# Binder Substitutions Against a YciI Family Protein from Amycolatopsis

The target is a YciI family protein from Amycolatopsis, and the binder is a small designed protein of 80 residues.

Target sequence: MFIVLIDYTAPVEEVDYLLADHAKWLDRHFGAGEFLAAGRRAPHSGCVIVTRPMPQVKLEAVLAANPIVQRRLAQFRIIEFNATRTAPELRLVNEALVV

Starting binder sequence: PSRAQELATRLREEMVKQAKAGRIPEAVDLLEFMPTFAAEYGETPESLGFDVDGDVDYILKMSPEAKTLYLAAKARHENQ

The two are predicted to dock like this:
């Protein structure tokens, strides 16, 4: 399971032109069942995404195709963790529930 | 090698790793993803160095379901 931190590296004015494409990219990966949650970071510095377990190389390829990242206006960091404690709504990603 | 070629190589390596570990649905998911990934860079799986027929043959030894899912992903290229 992953937490993704997207950091904007360009002025907000340049990033704003890509936000519609960024939203479409998010919608595709939510629709594919890859993303569980996403939101803006505070202050206005980027985005946070929570993902289902997947091979990290797939997640890297998904993130490399992000329209803001492709134009080199953002960078990403990936944090992997094993979700061994989850709220009931997230049981499907709880790795302690291997039964 | 370009960023796209580097990621393509790593994606194929991970697909083989998943198949060897017996995680056939995960391996098929990676095969289905490769055309989408290539299209995001204006490429094809072949132009990024994938041996598509070899990968299908490899996974078919593991599960007939994997081939069906992979062929369905190839058919989606008609939506381009």

Every structure and every outcome described here is computed by a structure prediction model; no assay has measured any of them.

## 1. L11Y

Q: Leu11 sits in the binder's first helix, where it packs against the target's Val57, Lys58 and Ala61. The substitution puts a tyrosine there. If the L11Y variant were made, would it be predicted to lose grip on the target?

A: Yes, its predicted grip loosens, and the starting design stays as the current lead. The model cannot place the variant reliably, so any new contacts of Tyr11 stay unknown. A likely reason is size and polarity: tyrosine is bulkier than leucine and brings a hydroxyl to a largely greasy contact.

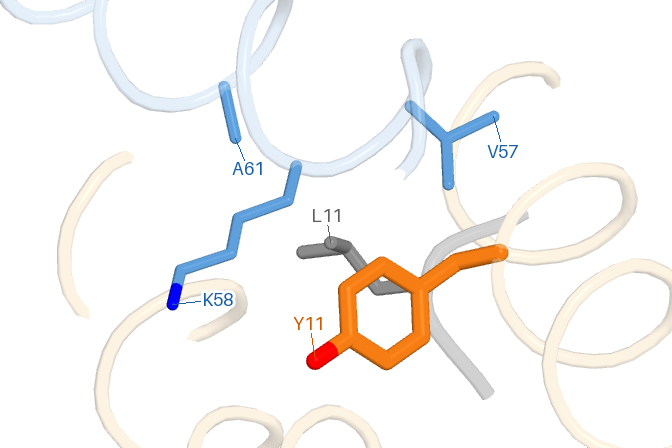
Close-up of L11Y, with the old side chain in gray, the new one in orange and the target's Val57, Lys58 and Ala61 in blue. These views use one predicted model apiece and draw its polar contacts as dashes; some don't hold up in repeat predictions, and the text doesn't count them.

## 2. L11F + L30Y + F37M

Q: This step changes three binder residues that touch the target. Leu11, in helix 1, packs on Val57, Lys58 and Ala61; Leu30, in helix 2, packs on Pro55 and Lys58; Phe37, also in helix 2, packs on Ala61. Would the L11F + L30Y + F37M variant be predicted to outcompete the current lead?

A: No, it plausibly loses, by the model's estimate, and the lead is unchanged. The predicted pose is too uncertain to show what the new side chains touch. All three alter the size or polarity of a side chain in the contact surface, which may disturb the packing, but the step cannot say which one matters most.

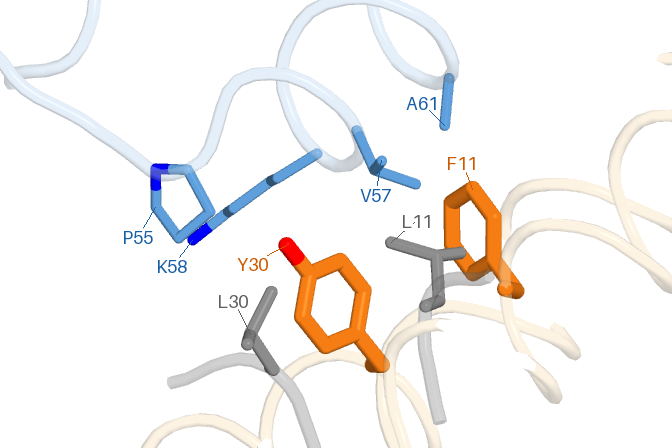
Close-up of L30Y and L11F, with the target's Pro55, Val57, Lys58 and Ala61.

## 3. R10N + L11V + L30E

Q: In the binder's helix 1, Arg10 packs on the target's Val57 and forms a salt bridge with Glu60, while Leu11 covers Val57, Lys58 and Ala61. In helix 2, Leu30 rests on Pro55 and Lys58. Is the interaction likely to be reinforced, in prediction, by R10N + L11V + L30E?

A: No, it is likely undermined, and the current lead still stands. No trustworthy arrangement of the new residues emerges from the model. One plausible reason is that valine offers less greasy surface than leucine, while glutamate puts a charge where a greasy side chain had been. The three effects cannot be separated.

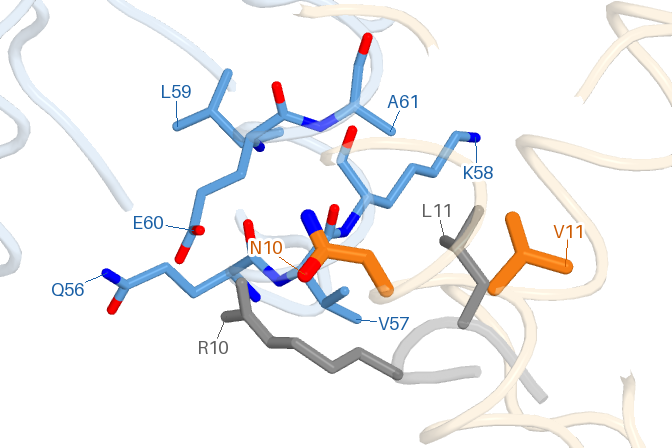
Close-up of L11V and R10N, with the variant laid onto the earlier design's pose and the target's Gln56, Val57, Lys58, Leu59, Glu60 and Ala61 drawn.

## 4. F50L

Q: Phe50 lies in a loop of the binder and has no lasting contact with the target. Is predicted binding preserved in the F50L variant?

A: Preserved and improved, according to the model. F50L is carried forward in the new current lead. Leu50 makes no steady contact with the target here either, so the contacts do not explain the gain.

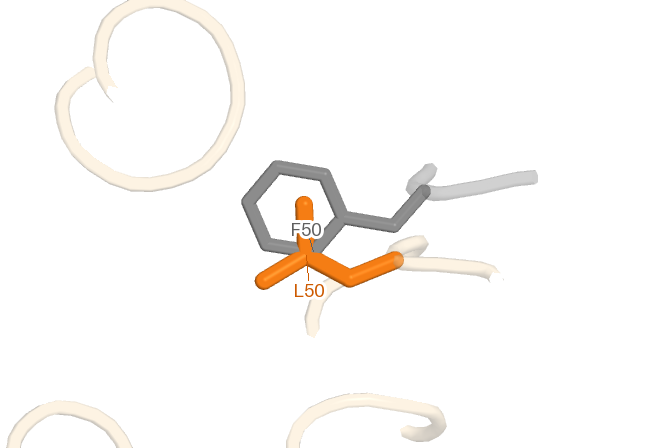
Close-up of F50L, where no target residue is close enough to be drawn.

## 5. R10Q + E40W

Q: Arg10, in helix 1 of the binder, packs on the target's Val57 and pairs with Glu60. Glu40, in helix 2, forms a salt bridge with the target's Arg28 and packs on Ala65. Would R10Q + E40W likely compromise the binder's predicted hold?

A: Yes, likely compromising it badly: the variant ranks far below the current lead, which does not change. Its pose is poorly determined, so the fate of the old contacts cannot be followed. The loss of Glu40's negative charge opposite Arg28 is a reasonable suspect, though R10Q is changed at the same time.

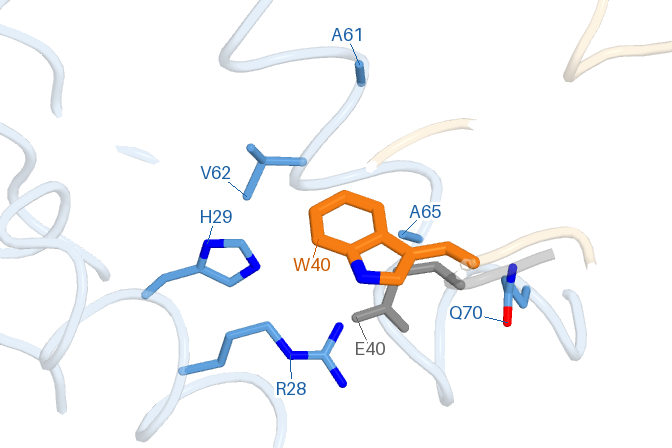
Close-up of E40W, with the target's Arg28, His29, Ala61, Val62, Ala65 and Gln70.

## 6. P45G + S47K + G54A

Q: Pro45 and Ser47 sit in the binder's helix 2 and Gly54 in helix 3. None of them holds a steady contact with the target. Is the predicted effect of P45G + S47K + G54A on affinity positive, negative or null?

A: Positive, in prediction, and all three substitutions join the current lead. The new residues do not steadily touch the target either. Elsewhere, the binder's Glu40 now packs on Arg28 and hydrogen-bonds to His29, and its Tyr41 packs on Ala64, while Glu40 gives up its packing on Ala65. These shifts accompany the gain, but they do not show which substitution brings it.

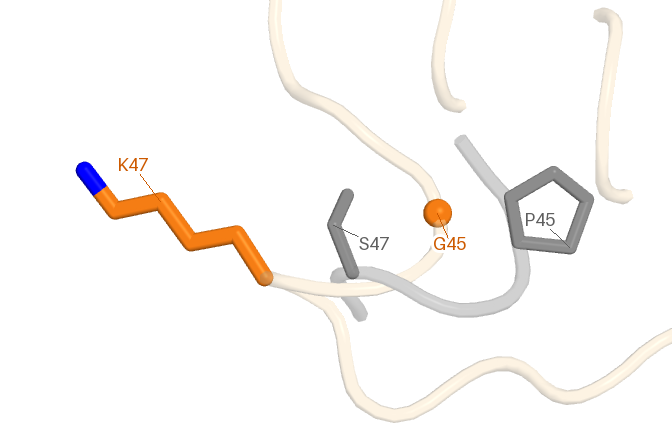
Close-up of P45G and S47K, where no target residue is close enough to be drawn.

## 7. K20E + T36D

Q: Lys20, in helix 1, and Thr36, in helix 2, are both binder residues without a steady target contact. Both substitutions introduce a negative charge. If the K20E + T36D variant were made, would it be predicted to lose grip on the target?

A: No, its predicted grip tightens, and both substitutions are carried forward. Glu20 and Asp36 still make no steady contact. The binder's Glu40 gains packing on His29 and Ala65 but loses a hydrogen bond from its backbone to Gln70. With contacts both gained and lost away from the changed sites, the reason remains open.

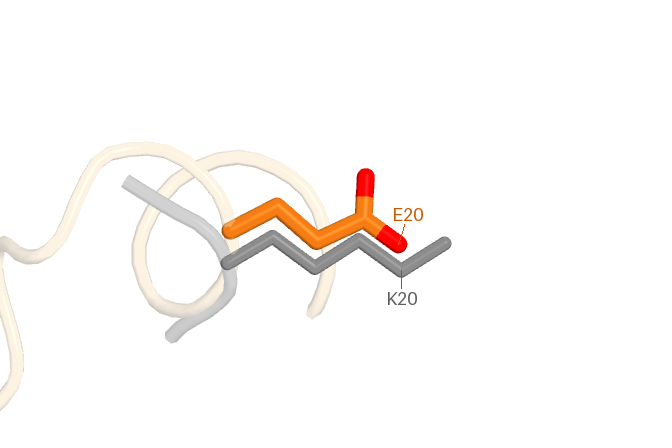
Close-up of K20E, where no target residue is close enough to be drawn.

## 8. F37M + Y41A

Q: Two aromatic residues in the binder's helix 2 change together. In the current lead, Phe37 packs on the target's Ala61 and Ala65, and Tyr41 packs on Ala64, Ala65 and Gln70. Would the F37M + Y41A variant be predicted to outcompete the current lead?

A: No, it plausibly loses by a wide margin, and the lead is kept. The model gives no dependable placement for the new side chains. Both rings are gone, and alanine is much smaller than tyrosine, so a loss of packing surface is the likely reason. The step does not divide the blame between the two positions.

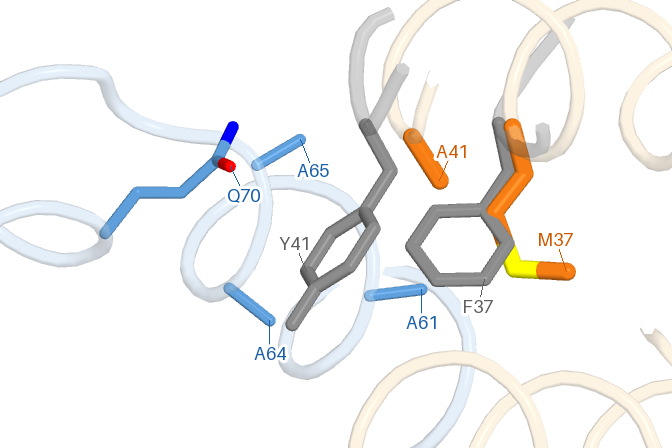
Close-up of Y41A and F37M, with the variant laid onto the earlier design's pose and the target's Ala61, Ala64, Ala65 and Gln70 drawn.

## 9. L7F + E40K

Q: Leu7, in helix 1 of the binder, packs on the target's Glu60. Glu40, in helix 2, packs on Arg28, His29 and Ala65, forms a salt bridge with Arg28 and hydrogen-bonds to His29. Is the interaction likely to be reinforced, in prediction, by L7F + E40K?

A: No, it is likely undermined, and severely; the current lead remains. Phe7 actually reaches more of the target, packing on Glu60, Ala61 and Ala64. Lys40 still packs on Arg28 and Ala65, but it sets a positive charge close to that arginine, and the binder's Tyr41 loses its packing on Ala64, Ala65 and Gln70. Repulsion between like charges is the likeliest reason, though L7F is not tested alone.

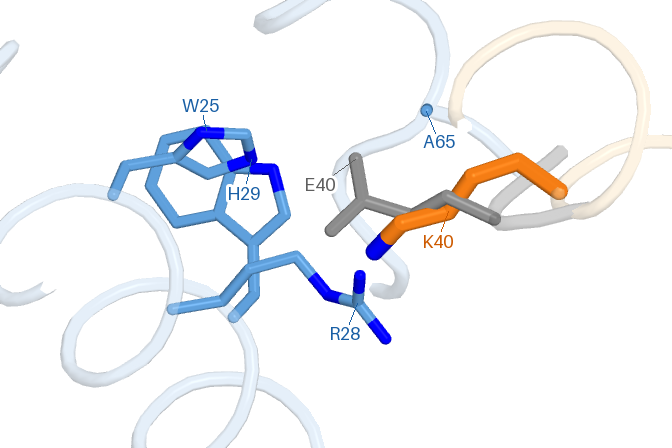
Close-up of E40K, with the target's Trp25, Arg28, His29 and Ala65.

## 10. L11V + F37I + Y41Q

Q: The binder's Leu11 packs on Val57, Lys58 and Ala61 of the target, Phe37 on Ala61 and Ala65, and Tyr41 on Ala64, Ala65 and Gln70. The first is in helix 1, the others in helix 2. Is predicted binding preserved in the L11V + F37I + Y41Q variant?

A: No, it is greatly reduced in prediction, and the current lead holds its place. How the three replacements meet the target cannot be told from so uncertain a model. Valine is smaller than leucine, and both aromatic rings are lost, so weaker packing is a fair inference for the set as a whole.

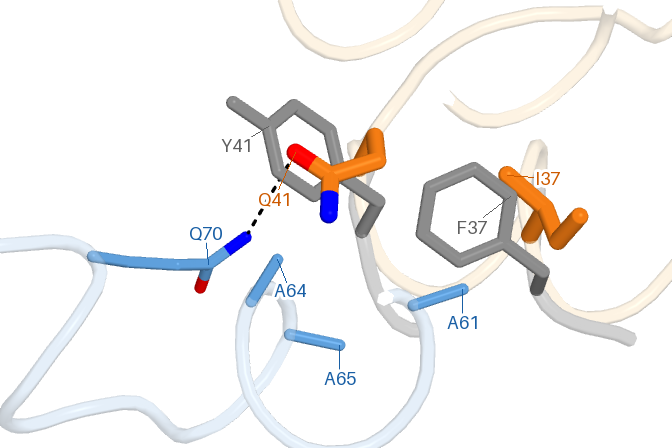
Close-up of Y41Q and F37I, with the target's Ala61, Ala64, Ala65 and Gln70.

## 11. L11I + D29H

Q: Leu11, in the binder's helix 1, packs on the target's Val57, Lys58 and Ala61. Asp29, in helix 2, forms a salt bridge with Lys58. Would L11I + D29H likely compromise the binder's predicted hold?

A: Yes, likely compromising it, so the current lead is retained. Ile11 keeps only the packing on Val57, and His29 of the binder has no steady contact with the target. The likely reason is reduced packing together with the loss of the negative charge that faced Lys58; the two are not separated.

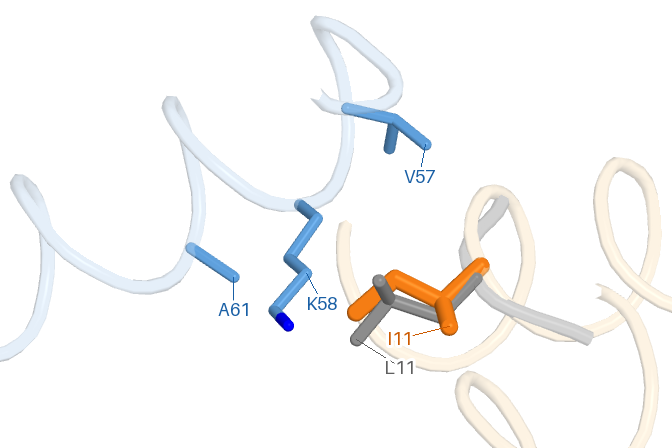
Close-up of L11I, with the target's Val57, Lys58 and Ala61.

## 12. L11P + E14Q + D29E

Q: In the binder's helix 1, Leu11 packs on the target's Val57, Lys58 and Ala61, and Glu14 on Pro55 and Val57. In helix 2, Asp29 pairs with Lys58. Is the predicted effect of L11P + E14Q + D29E on affinity positive, negative or null?

A: Negative, and strongly so in prediction; nothing is carried forward. The model does not settle on a pose that would reveal the new contacts. D29E keeps the negative charge, so charge loss at that position is not the explanation. The smaller proline in place of Leu11 may well contribute, but the step does not isolate it.

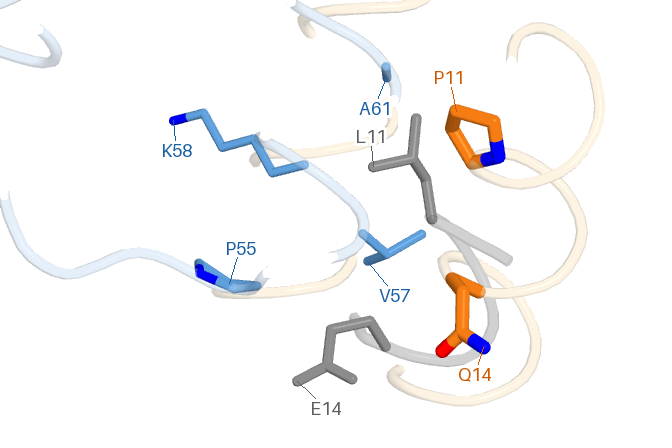
Close-up of L11P and E14Q, with the target's Pro55, Val57, Lys58 and Ala61.

## 13. F33Y + Y41T

Q: Both residues are in the binder's helix 2. Phe33 packs on the target's Lys58, Ala61 and Val62, and Tyr41 packs on Ala64, Ala65 and Gln70. If the F33Y + Y41T variant were made, would it be predicted to lose grip on the target?

A: Yes, its predicted grip loosens, and the current lead stays. Tyr33 keeps Lys58 and Val62 but not Ala61, while Thr41 keeps only Ala65. Elsewhere, the binder's Leu7 gains packing on Ala61 and Glu40 gains a backbone hydrogen bond to Gln70 while losing its packing on His29. Threonine's smaller size probably accounts for the contacts missing at position 41, but the ranking reflects both substitutions.

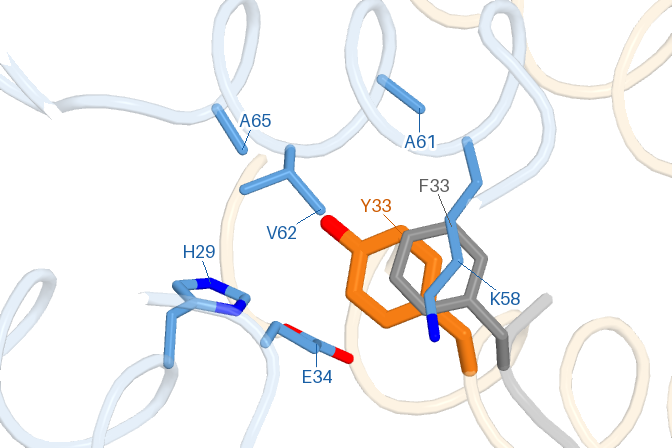
Close-up of F33Y, with the target's His29, Glu34, Lys58, Ala61, Val62 and Ala65.

## 14. E13Q + P25A + E32D

Q: Glu13 lies in helix 1 of the binder, and Pro25 and Glu32 lie in helix 2. None has a steady contact with the target. Would the E13Q + P25A + E32D variant be predicted to outcompete the current lead?

A: Plausibly not; the two look evenly matched in prediction, and the lead is left as it was. Gln13, Ala25 and Asp32 also make no steady contact, which fits a neutral result.

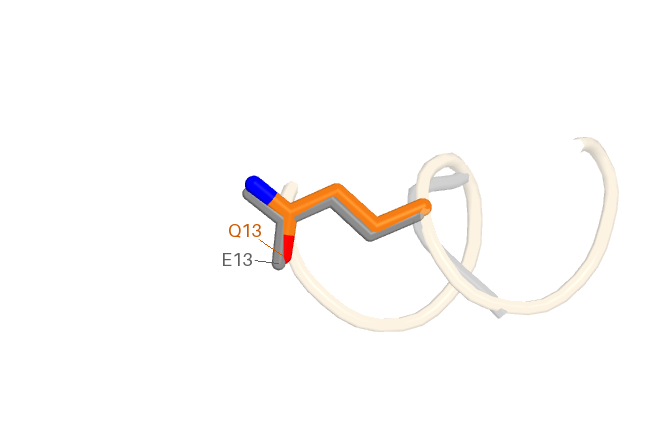
Close-up of E13Q, where no target residue is close enough to be drawn.

## 15. S63T + P64A

Q: Ser63 and Pro64 are neighbors in the binder's helix 3, with no steady contact to the target. Is the interaction likely to be reinforced, in prediction, by S63T + P64A?

A: Yes, likely reinforced, and by a large step. Both substitutions enter the current lead. Thr63 and Ala64 do not steadily touch the target themselves. Elsewhere on the binder, Tyr41 gains a backbone hydrogen bond to Gln70, Glu43 a salt bridge with Arg28, and Thr44 packing on Pro67. Those contacts may add to the hold, but how helix 3 would bring them about is not shown.

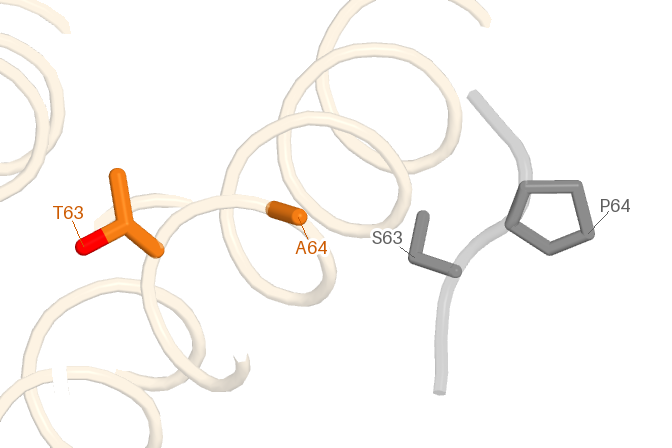
Close-up of S63T and P64A, with the old binder laid onto the new pose and no target residue close enough to be drawn.

## 16. T9I + M62Q

Q: Thr9, in the binder's helix 1, and Met62, in helix 3, have no steady contact with the target. Is predicted binding preserved in the T9I + M62Q variant?

A: Yes, essentially preserved in prediction, with no improvement to carry forward. Ile9 and Gln62 make no steady contact either, in keeping with the even result.

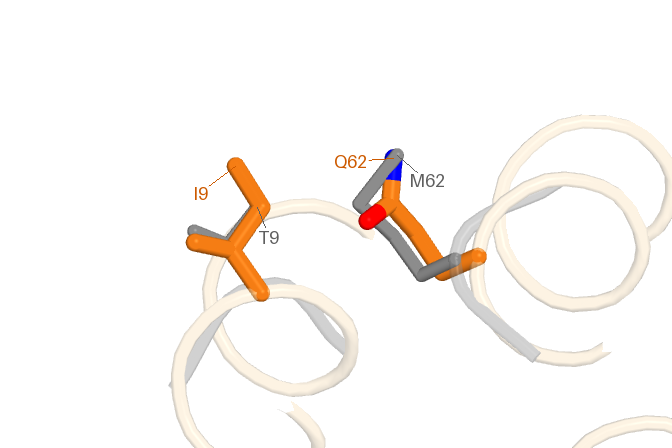
Close-up of T9I and M62Q, where no target residue is close enough to be drawn.

## 17. R10I + L50E

Q: Arg10, in helix 1, packs on the target's Val57 and forms a salt bridge with Glu60. Leu50, the loop residue introduced earlier, now packs on Gln70 and Arg71. Would R10I + L50E likely compromise the binder's predicted hold?

A: Unlikely; the predicted hold probably stays the same, and the current lead is kept. Ile10 still packs on Val57 but cannot pair with Glu60. Glu50 packs on Arg71 and forms salt bridges with Arg71 and Arg72. One charge pairing is lost and others appear, so the two changes may offset each other.

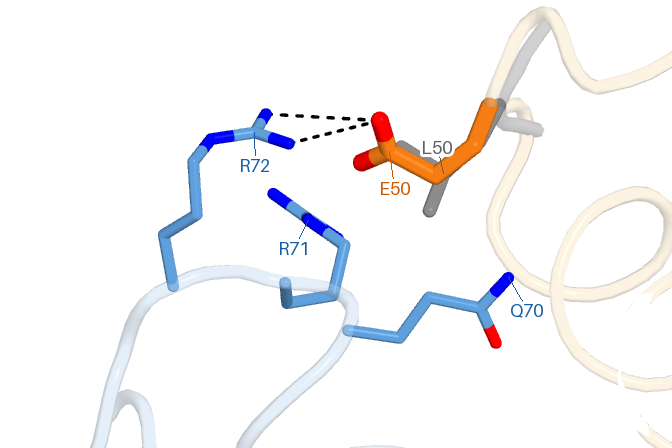
Close-up of L50E, with the target's Gln70, Arg71 and Arg72.

## 18. R10H + L30G + F37I

Q: The binder's Arg10 packs on Val57 and pairs with Glu60 of the target. In helix 2, Leu30 packs on Pro55 and Lys58, and Phe37 on Ala61. Is the predicted effect of R10H + L30G + F37I on affinity positive, negative or null?

A: Negative, and by a large margin in prediction; the current lead stands. His10 has only marginal contact with Val57 and Glu60, and Gly30 has no steady contact. Ile37 packs on Ala61 and Val62, so position 37 keeps some packing. The backbone hydrogen bond from the binder's Gly45 to Gln70 is also lost. Glycine's lack of a side chain explains the missing contact at position 30, though not necessarily the whole drop.

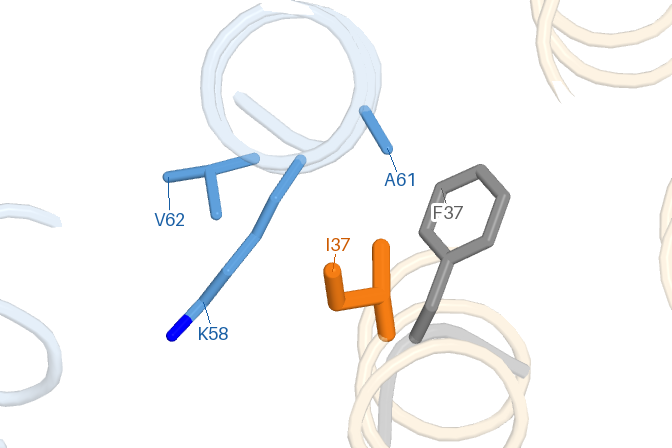
Close-up of F37I, with the target's Lys58, Ala61 and Val62.

## The overall best

The best design is the lead set at step 15. It carries F50L, P45G + S47K + G54A, K20E + T36D and S63T + P64A, and it is predicted to bind far better than the starting design.

Final binder sequence: PSRAQELATRLREEMVKQAEAGRIPEAVDLLEFMPDFAAEYGETGEKLGLDVDADVDYILKMTAEAKTLYLAAKARHENQ

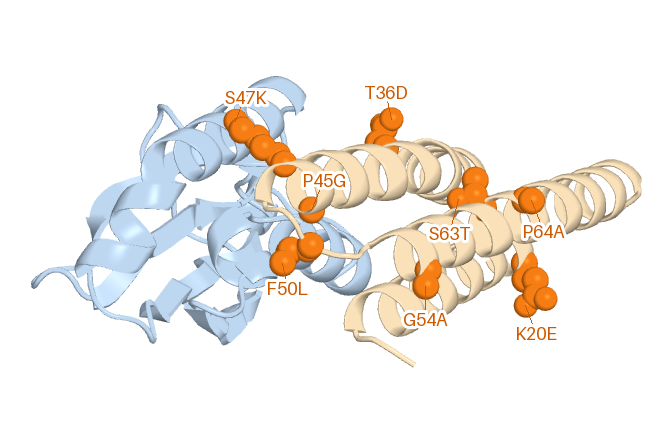
The whole final complex, with the target in pale blue, the binder in pale orange and the side chains that differ from the start as orange spheres.

## What this target wants from a binder

Q: Which binder positions carry the predicted interface, and what should each one offer?

A: The predictions favor leucine at position 11, against Val57 and Lys58. Tyrosine alone ranks worse there, and phenylalanine, valine, isoleucine and proline all appear in losing combinations. Leu30, Phe33, Phe37 and Tyr41 continue the packing surface along Pro55, Lys58, Ala61, Val62, Ala64, Ala65 and Gln70. Every replacement tried at these four positions falls in a losing set, so keeping them is the favored choice, although none is tested alone.

Charge matters around this surface too. A negative residue at position 40 suits Arg28: both tryptophan and lysine there accompany large predicted losses. In the final design Glu43 also pairs with Arg28, Asp29 with Lys58, and Lys47 with Asp21. Arg10 pairs with Glu60, but its need is less certain, since isoleucine there ties when Glu50 is added.

Q: What do the predictions advise against?

A: They disfavor a positive charge facing Arg28, and trimming or adding polarity to the greasy and aromatic side chains of the packing surface. They do not favor leaving residues away from the interface untouched: several such changes accompany predicted gains, while others are neutral, and the contacts do not say why.